# Tuning an antibody Fv against a DUF4351 protein

The target was a DUF4351 domain-containing protein from a Polyangiaceae bacterium.

Target sequence: MNTQEIMDRFQREAELRGERRGELRGELRGELRGRRNTILHLLRRKFGELPPNIAARIQAANADMLEKLEDKLLFASSLDEVFAP

Starting Fv, with VH and VL each numbered sequentially: VH: QVQLQESGPGLVKPSQTLSLTCTVSGYSDYDWDPINWIRQHPGKGLEWIGYIVNEEVTAYNPSLKSRVTISRDTSKNQFSLKLSSVTAADTAVYYCARSEVSTMYWGQGTLVTVSS VL: DVVMTQSPLSLPVTLGQPASISCRSSQSLQLSNGETYLEWFQQRPGQSPRLLIYGVSNRYSGVPDRFSGSGSGTDFTLKISRVEAEDVGVYYCYQTPRNPETFGQGTKLEIK

In silico complex, binder last:
Amino acid sequence: MNTQEIMDRFQREAELRGERRGELRGELRGELRGRRNTILHLLRRKFGELPPNIAARIQAANADMLEKLEDKLLFASSLDEVFAP
Amino acid sequence: QVQLQESGPGLVKPSQTLSLTCTVSGYSDYDWDPINWIRQHPGKGLEWIGYIVNEEVTAYNPSLKSRVTISRDTSKNQFSLKLSSVTAADTAVYYCARSEVSTMYWGQGTLVTVSS
Amino acid sequence: DVVMTQSPLSLPVTLGQPASISCRSSQSLQLSNGETYLEWFQQRPGQSPRLLIYGVSNRYSGVPDRFSGSGSGTDFTLKISRVEAEDVGVYYCYQTPRNPETFGQGTKLEIK
């Protein structure tokens, strides 16, 4: 493998690493969107129509917030309990 | 203790942009409570301007939507209100307020006067 | 917009007597979940508003039990069983289920 071929290979590998990071970021966004949609669906099934400001909370939830919501969803008897510390 | 403090210029000239900040103690990247902006015109009642949840989800009063932007500066944990093309009708005390599910905490308010 | 109409706009009351404030919304504040989203705020002279009642009838923590809320659909009431001097101020009803969120015009409660 000559010098030009080595340099071309390094460049291509750097581009693939950049594409891989973009794919991982997209997969994490997709996972959050899916979990948000699932929790919204479950909350609507359990408590009915959600007020817009409650729905907005779920739409803004990050992974840590979603984990807290998932933990509370089964046993909460009201929306207040779902969002309680 | 939840505390909110509004700050910004008390006087704005007509046609300019009103810009206020709200500093919220104890608000973090994992909070999901809406931060609202609400104004009170002199001798009148309260008007809801809008809210932001964290840094991504917003809702605005349709009567103001074309002129208003609410945003968060995560580096300073501050929330901002920008209202463009102001007139004397925008003179009011401006409040920021944190909505929890069963309560709301208000700042002390800041008077903004729109005058030449 | 949902119009929130308060009555009366001015309410003079003798100390120790009851007070009643009406709020009517132009649309139902009940969602299909069966819950009704109506709040009452108090604004004392020179202060920011503070929450008194949420969900029509639930007193917020630390609110005296002389305050009570009631109503359903579009017709709501805030009652003070015995007015005290510290109750002077403006009272607002507020709705959240409809965009934009809206307040009533306010009811100014005065002693005398």

Every structure and binding effect described here came from computation, not from experiment.

## 1. VH D31S and P34G

VH D31 only grazed target M65, while VH P34 rested against target R57. Applied to the starting binder, these swaps yielded a looser predicted complex. The variant had no reliable pose, so its contacts were unknown. Glycine may have removed both a packing surface and the loop rigidity that proline supplies.

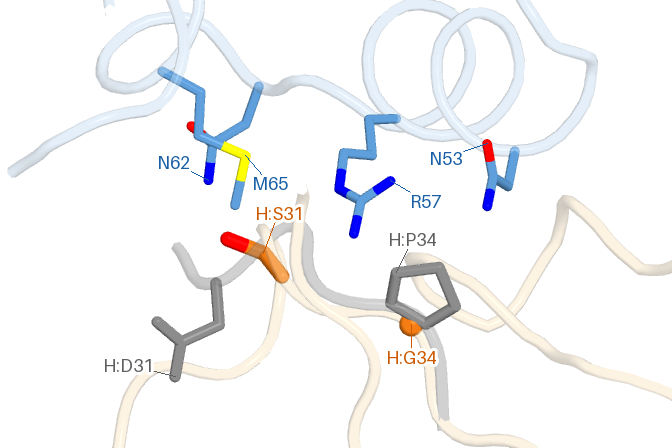
VH D31S and P34G on the earlier pose near target N53, R57, N62 and M65, with old side chains gray, new ones orange and target residues blue. Each close-up shows one of several predicted models, with close polar atoms joined by dashes; only those that persist from model to model count as bonds in the text.

## 2. VH D31Q and V53I, VL N33R

Besides changing the peripheral VH D31, this variant replaced VH V53, which lay against target A56 and A60, and VL N33, which touched target G48 and E49 and hydrogen-bonded to the latter's backbone. Relative to the running best, still the starting design, the swaps were predicted to disfavor complex formation. No dependable structure emerged, but larger side chains may have crowded these close contacts.

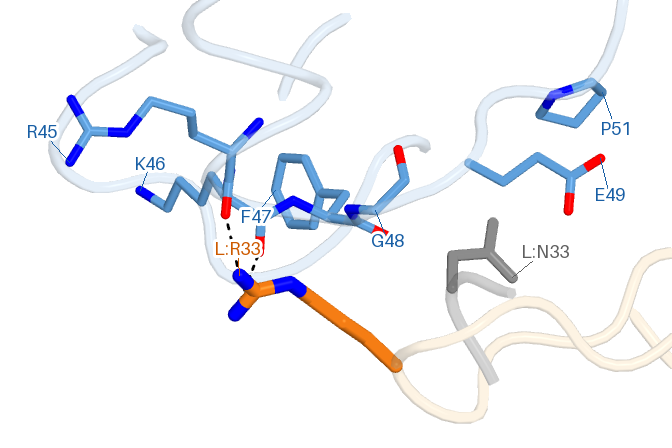
VL N33R beside target R45, K46, F47, G48, E49 and P51.

## 3. VH V53F, VL L31K and S32K

VH V53 covered the target's two alanines, VL L31 leaned on target E49 and P51, and VL S32 hydrogen-bonded to that same glutamate. The prediction for the three swaps was a large impairment. Lysines near a glutamate look attractive, but any charge benefit may have been outweighed by disturbed packing. The pose was too uncertain to tell.

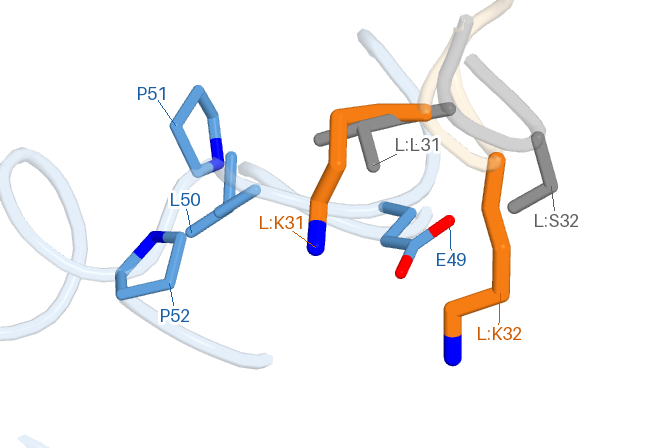
VL L31K and S32K overlaid on the earlier pose, with target E49, L50, P51 and P52.

## 4. VH D31H and Y51T, VL Y54R

VH Y51 packed against target N53 and A56, whereas VH D31 was marginal and the framework residue VL Y54 had no lasting contact. The computed outcome against the running best was a large loss, with no trustworthy pose. Threonine cannot cover what an aromatic ring does, which made VH Y51T a plausible, though unisolated, cause.

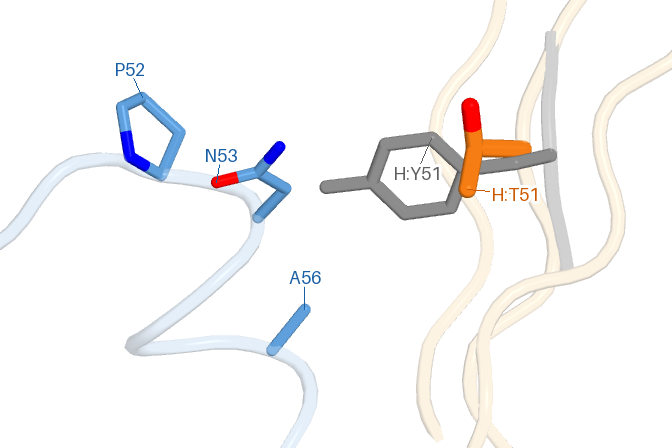
VH Y51T placed on the earlier pose, with target P52, N53 and A56.

## 5. VH P34V, N54S and S102D

VH P34 sat against target R57, VH N54 brushed target M65, and VH S102 hydrogen-bonded to target D80. Versus the running best, the variant was predicted to bind far worse. It could not be placed reliably, but an aspartate facing target D80 would be expected to trade a hydrogen bond for charge repulsion.

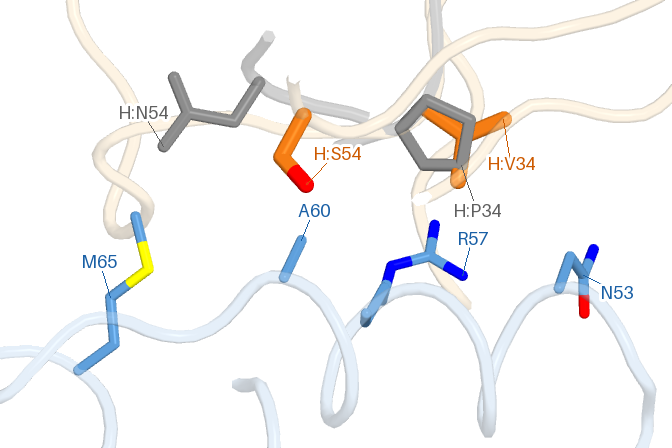
VH P34V and N54S on the earlier pose, with target N53, R57, A60 and M65.

## 6. VL L31Y

This single swap replaced the leucine lying on target E49 and P51. By the calculation, it likely disfavored complex formation. No clear pose explained why, though a long, rigid ring may have been harder to accommodate than leucine in this design.

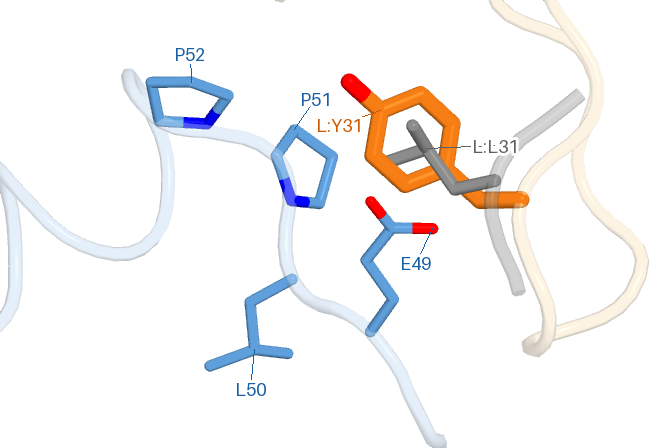
VL L31Y with target E49, L50, P51 and P52.

## 7. VL Y37I

VL Y37 rested on target P51. Swapping it for isoleucine yielded a far looser predicted binder, with no settled pose. Aromatic faces pack well against proline rings, and the shorter, branched isoleucine probably could not reproduce that fit.

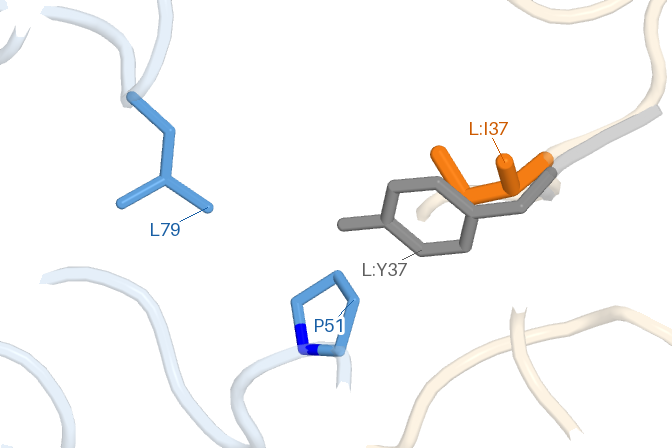
VL Y37I superimposed on the earlier pose, with target P51 and L79.

## 8. VH V101I

VH V101, in CDR-H3, nestled against target I54, D80 and F83. Relative to the running best, isoleucine seemed to favor the modelled complex, and the swap was carried forward. VH I101 kept target D80 and F83 and met R57 in place of I54. One extra carbon probably filled the space between these helical residues better while preserving valine's branched, hydrophobic character.

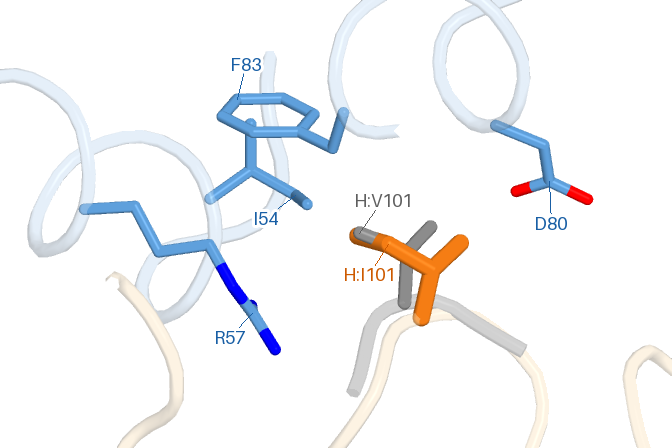
VH V101I among target I54, R57, D80 and F83.

## 9. VH V57Y and S102H, VL N33H

VH V57 lay across target A56, Q59 and A60, and VH S102 now lacked a steady partner. VL N33 touched target G48 and bonded to the E49 backbone. The computed verdict on these swaps was a severe impairment. Bulky rings may have obstructed the close approach to helix and loop, though no reliable pose was available to check.

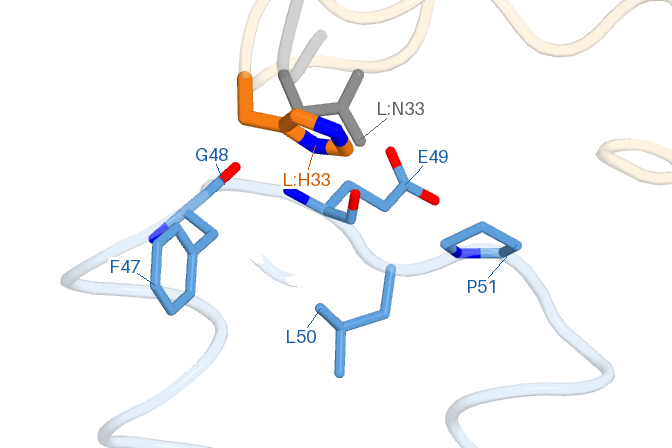
VL N33H near target F47, G48, E49, L50 and P51.

## 10. VH W32L and S102R

VH W32 made a backbone hydrogen bond to target R57 and packed against R57, M65, L69 and F83, while VH S102 remained unengaged. Compared with the running best, the predicted outcome was a gain, and both swaps were kept.

VH L32 touched target R57, A61 and M65, and VH R102 formed a salt bridge with target D80, although VH D29 lost its bond to target N62. Charge pairing would fit the earlier loss involving aspartate at VH 102, but neither swap was tested alone.

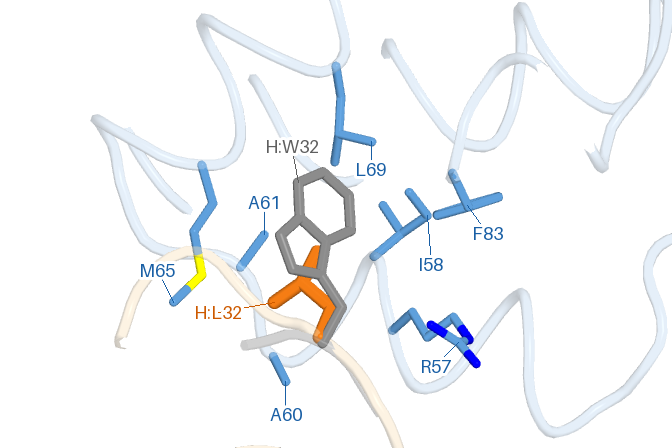
VH W32L with target R57, I58, A60, A61, M65, L69 and F83.

## 11. VL L31Y

The tyrosine swap returned in the updated design, where VL L31 still contacted target E49 and P51. Versus the running best, it was computed to bind far worse. Tyrosine retained both partners and added target L50, so the contacts did not explain the loss. Touching more residues need not mean fitting better.

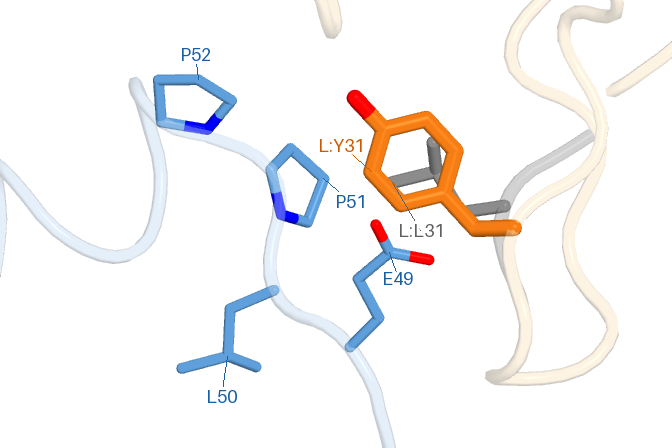
VL L31Y alongside target E49, L50, P51 and P52.

## 12. VH Y30N and T103S, VL L31Y

VH Y30 skimmed target D64, M65 and K68, VH T103 had no persistent contact, and VL L31 lay on target E49 and P51. Together, the swaps were predicted to strongly disfavor complex formation, and the pose was unresolved. VL L31Y might have sufficed, having just caused a large loss in the same background.

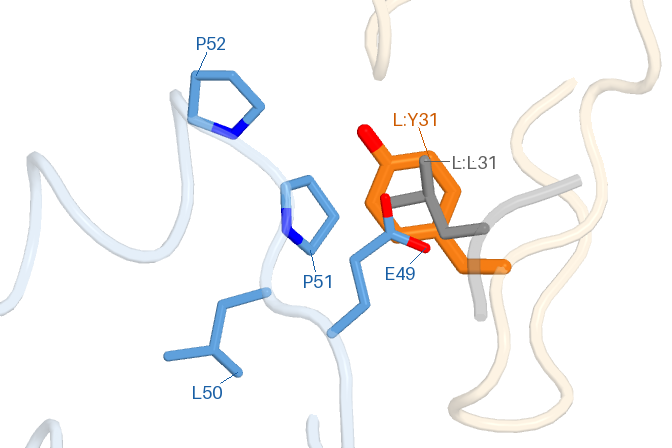
VL L31Y next to target E49, L50, P51 and P52.

## 13. VH E55D, VL L31Y and P97A

VH E55 had no stable partner, VL P97 lightly touched target P52, and VL L31 still covered target E49 and P51. Applied to this binder, the swaps yielded a tighter predicted complex, and all three entered the running best.

VL Y31 again met target E49, L50 and P51, while VL A97 grazed target P51 and P52. Elsewhere, VL S32 gained packing with target E49, VL N99 reached target P52, and VL E101 hydrogen-bonded to target N53. Removing the proline may have let CDR-L3 settle around the tyrosine, though VH E55D could also have contributed.

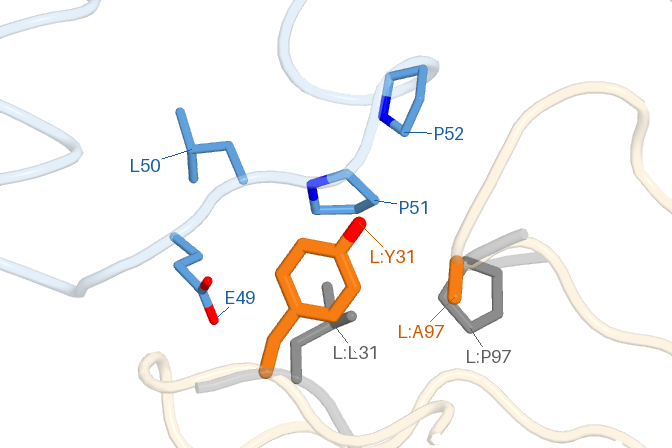
VL L31Y and P97A with target E49, L50, P51 and P52.

## 14. VH Y30N, VL N33S and E35D

VH Y30 now pressed against target D64 and M65. VL N33 touched target G48 and E49, bonding to the latter's backbone, and VL E35 had no regular contact. The prediction for this trio was an improvement, and it was carried forward.

VH N30 kept target M65 and hydrogen-bonded to target N62, to which VH D29 also regained its bond. VL S33 packed against target F47 with a backbone-to-backbone hydrogen bond, VL D35 brushed target L79, and VL S32 lost its hold on target E49. The smaller residues may have let CDR-L1 shift toward target F47, but credit belonged to the set.

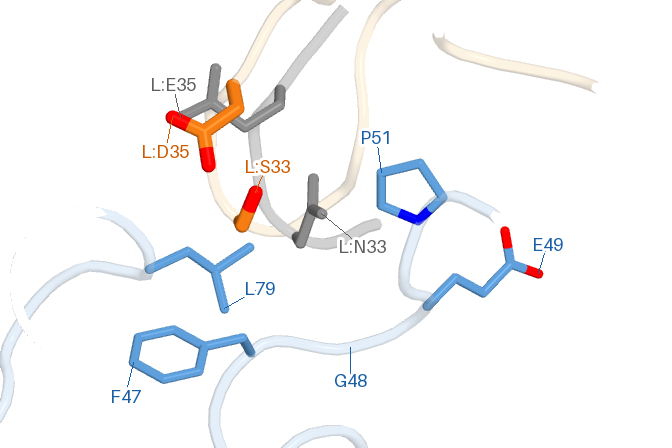
VL N33S and E35D with target F47, G48, E49, P51 and L79.

## 15. VL S32A

VL S32 by now hydrogen-bonded to the backbone of target F47. The computed outcome for alanine, set against the running best, was a wash, so serine stayed. Alanine only skimmed target F47 and G48, suggesting that the hydroxyl added little here, perhaps because water could serve the backbone about as well.

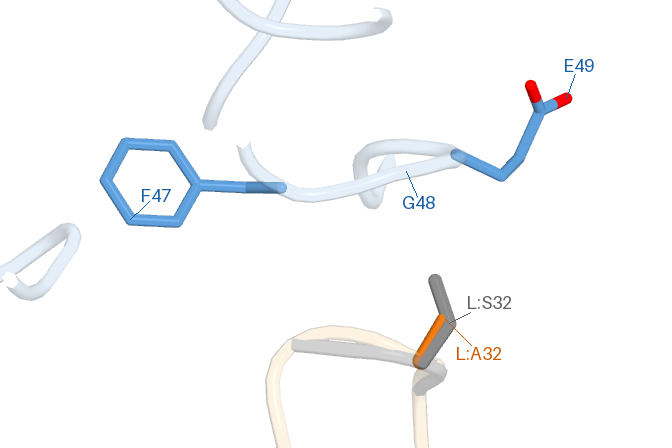
VL S32A beside target F47, G48 and E49.

## 16. VH S99Y and E100L, VL Y37V

VH S99 made a backbone hydrogen bond to target R57, which VH E100 only grazed, and VL Y37 still rested on target P51. Versus the running best, the variant was expected to bind far worse. It had no credible pose. Losing the VL ring echoed Y37I, and added bulk near target R57 may have compounded the damage.

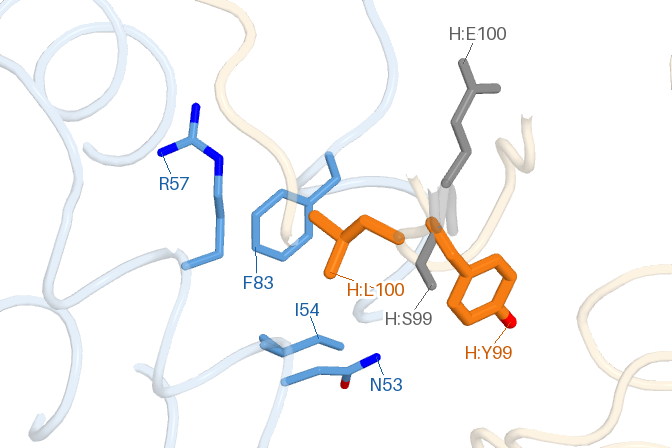
VH E100L and S99Y near target N53, I54, R57 and F83.

## The resulting design

The overall best was variant 14, predicted to bind far better than the start. It carried VH Y30N, W32L, E55D, V101I and S102R, with VL L31Y, N33S, E35D and P97A.

Final sequence: VH: QVQLQESGPGLVKPSQTLSLTCTVSGYSDNDLDPINWIRQHPGKGLEWIGYIVNDEVTAYNPSLKSRVTISRDTSKNQFSLKLSSVTAADTAVYYCARSEIRTMYWGQGTLVTVSS VL: DVVMTQSPLSLPVTLGQPASISCRSSQSLQYSSGDTYLEWFQQRPGQSPRLLIYGVSNRYSGVPDRFSGSGSGTDFTLKISRVEAEDVGVYYCYQTARNPETFGQGTKLEIK

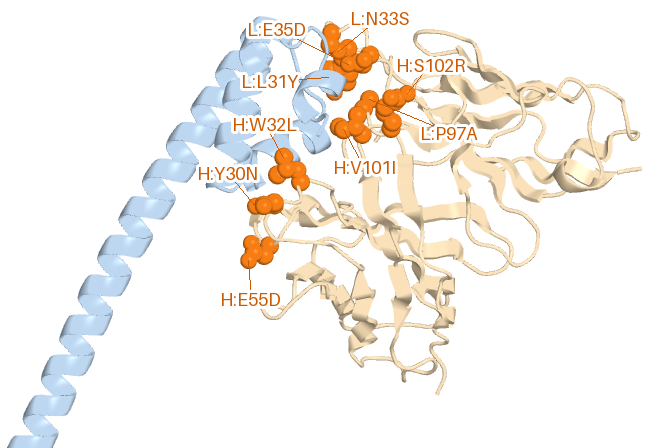
The whole final complex, with the target pale blue, the binder pale orange and side chains changed from the start as orange spheres.

## What this target wants

The predictions favored surrounding target R57, with a salt bridge from VH D33, a backbone hydrogen bond from VH S99, and nonpolar packing from VH L32, P34 and I101. Along the same helix, they favored aromatic VH Y51 and compact valines at VH 53 and 57 over target A56 and A60. Polar VH D29 and N30 held target N62. Arginine at VH 102 suited the acidic target D80, although its salt bridge was not among the final contacts.

On the target's stretch from F47 to P51, the predictions favored an aromatic ring at VL 37 and small residues at VL 32 and 33. Tyrosine at VL 31 was disfavored alone and accepted only alongside VH E55D and VL P97A, when VL N99 and E101 also engaged target P52 and N53.

The clearest change to avoid was removing the VL Y37 ring. The predictions also disfavored enlarging VH 53, VH 57, VH 99 or VL 33, replacing VH P34 or Y51, and placing an acid at VH 102, though these warnings all came from combined swaps.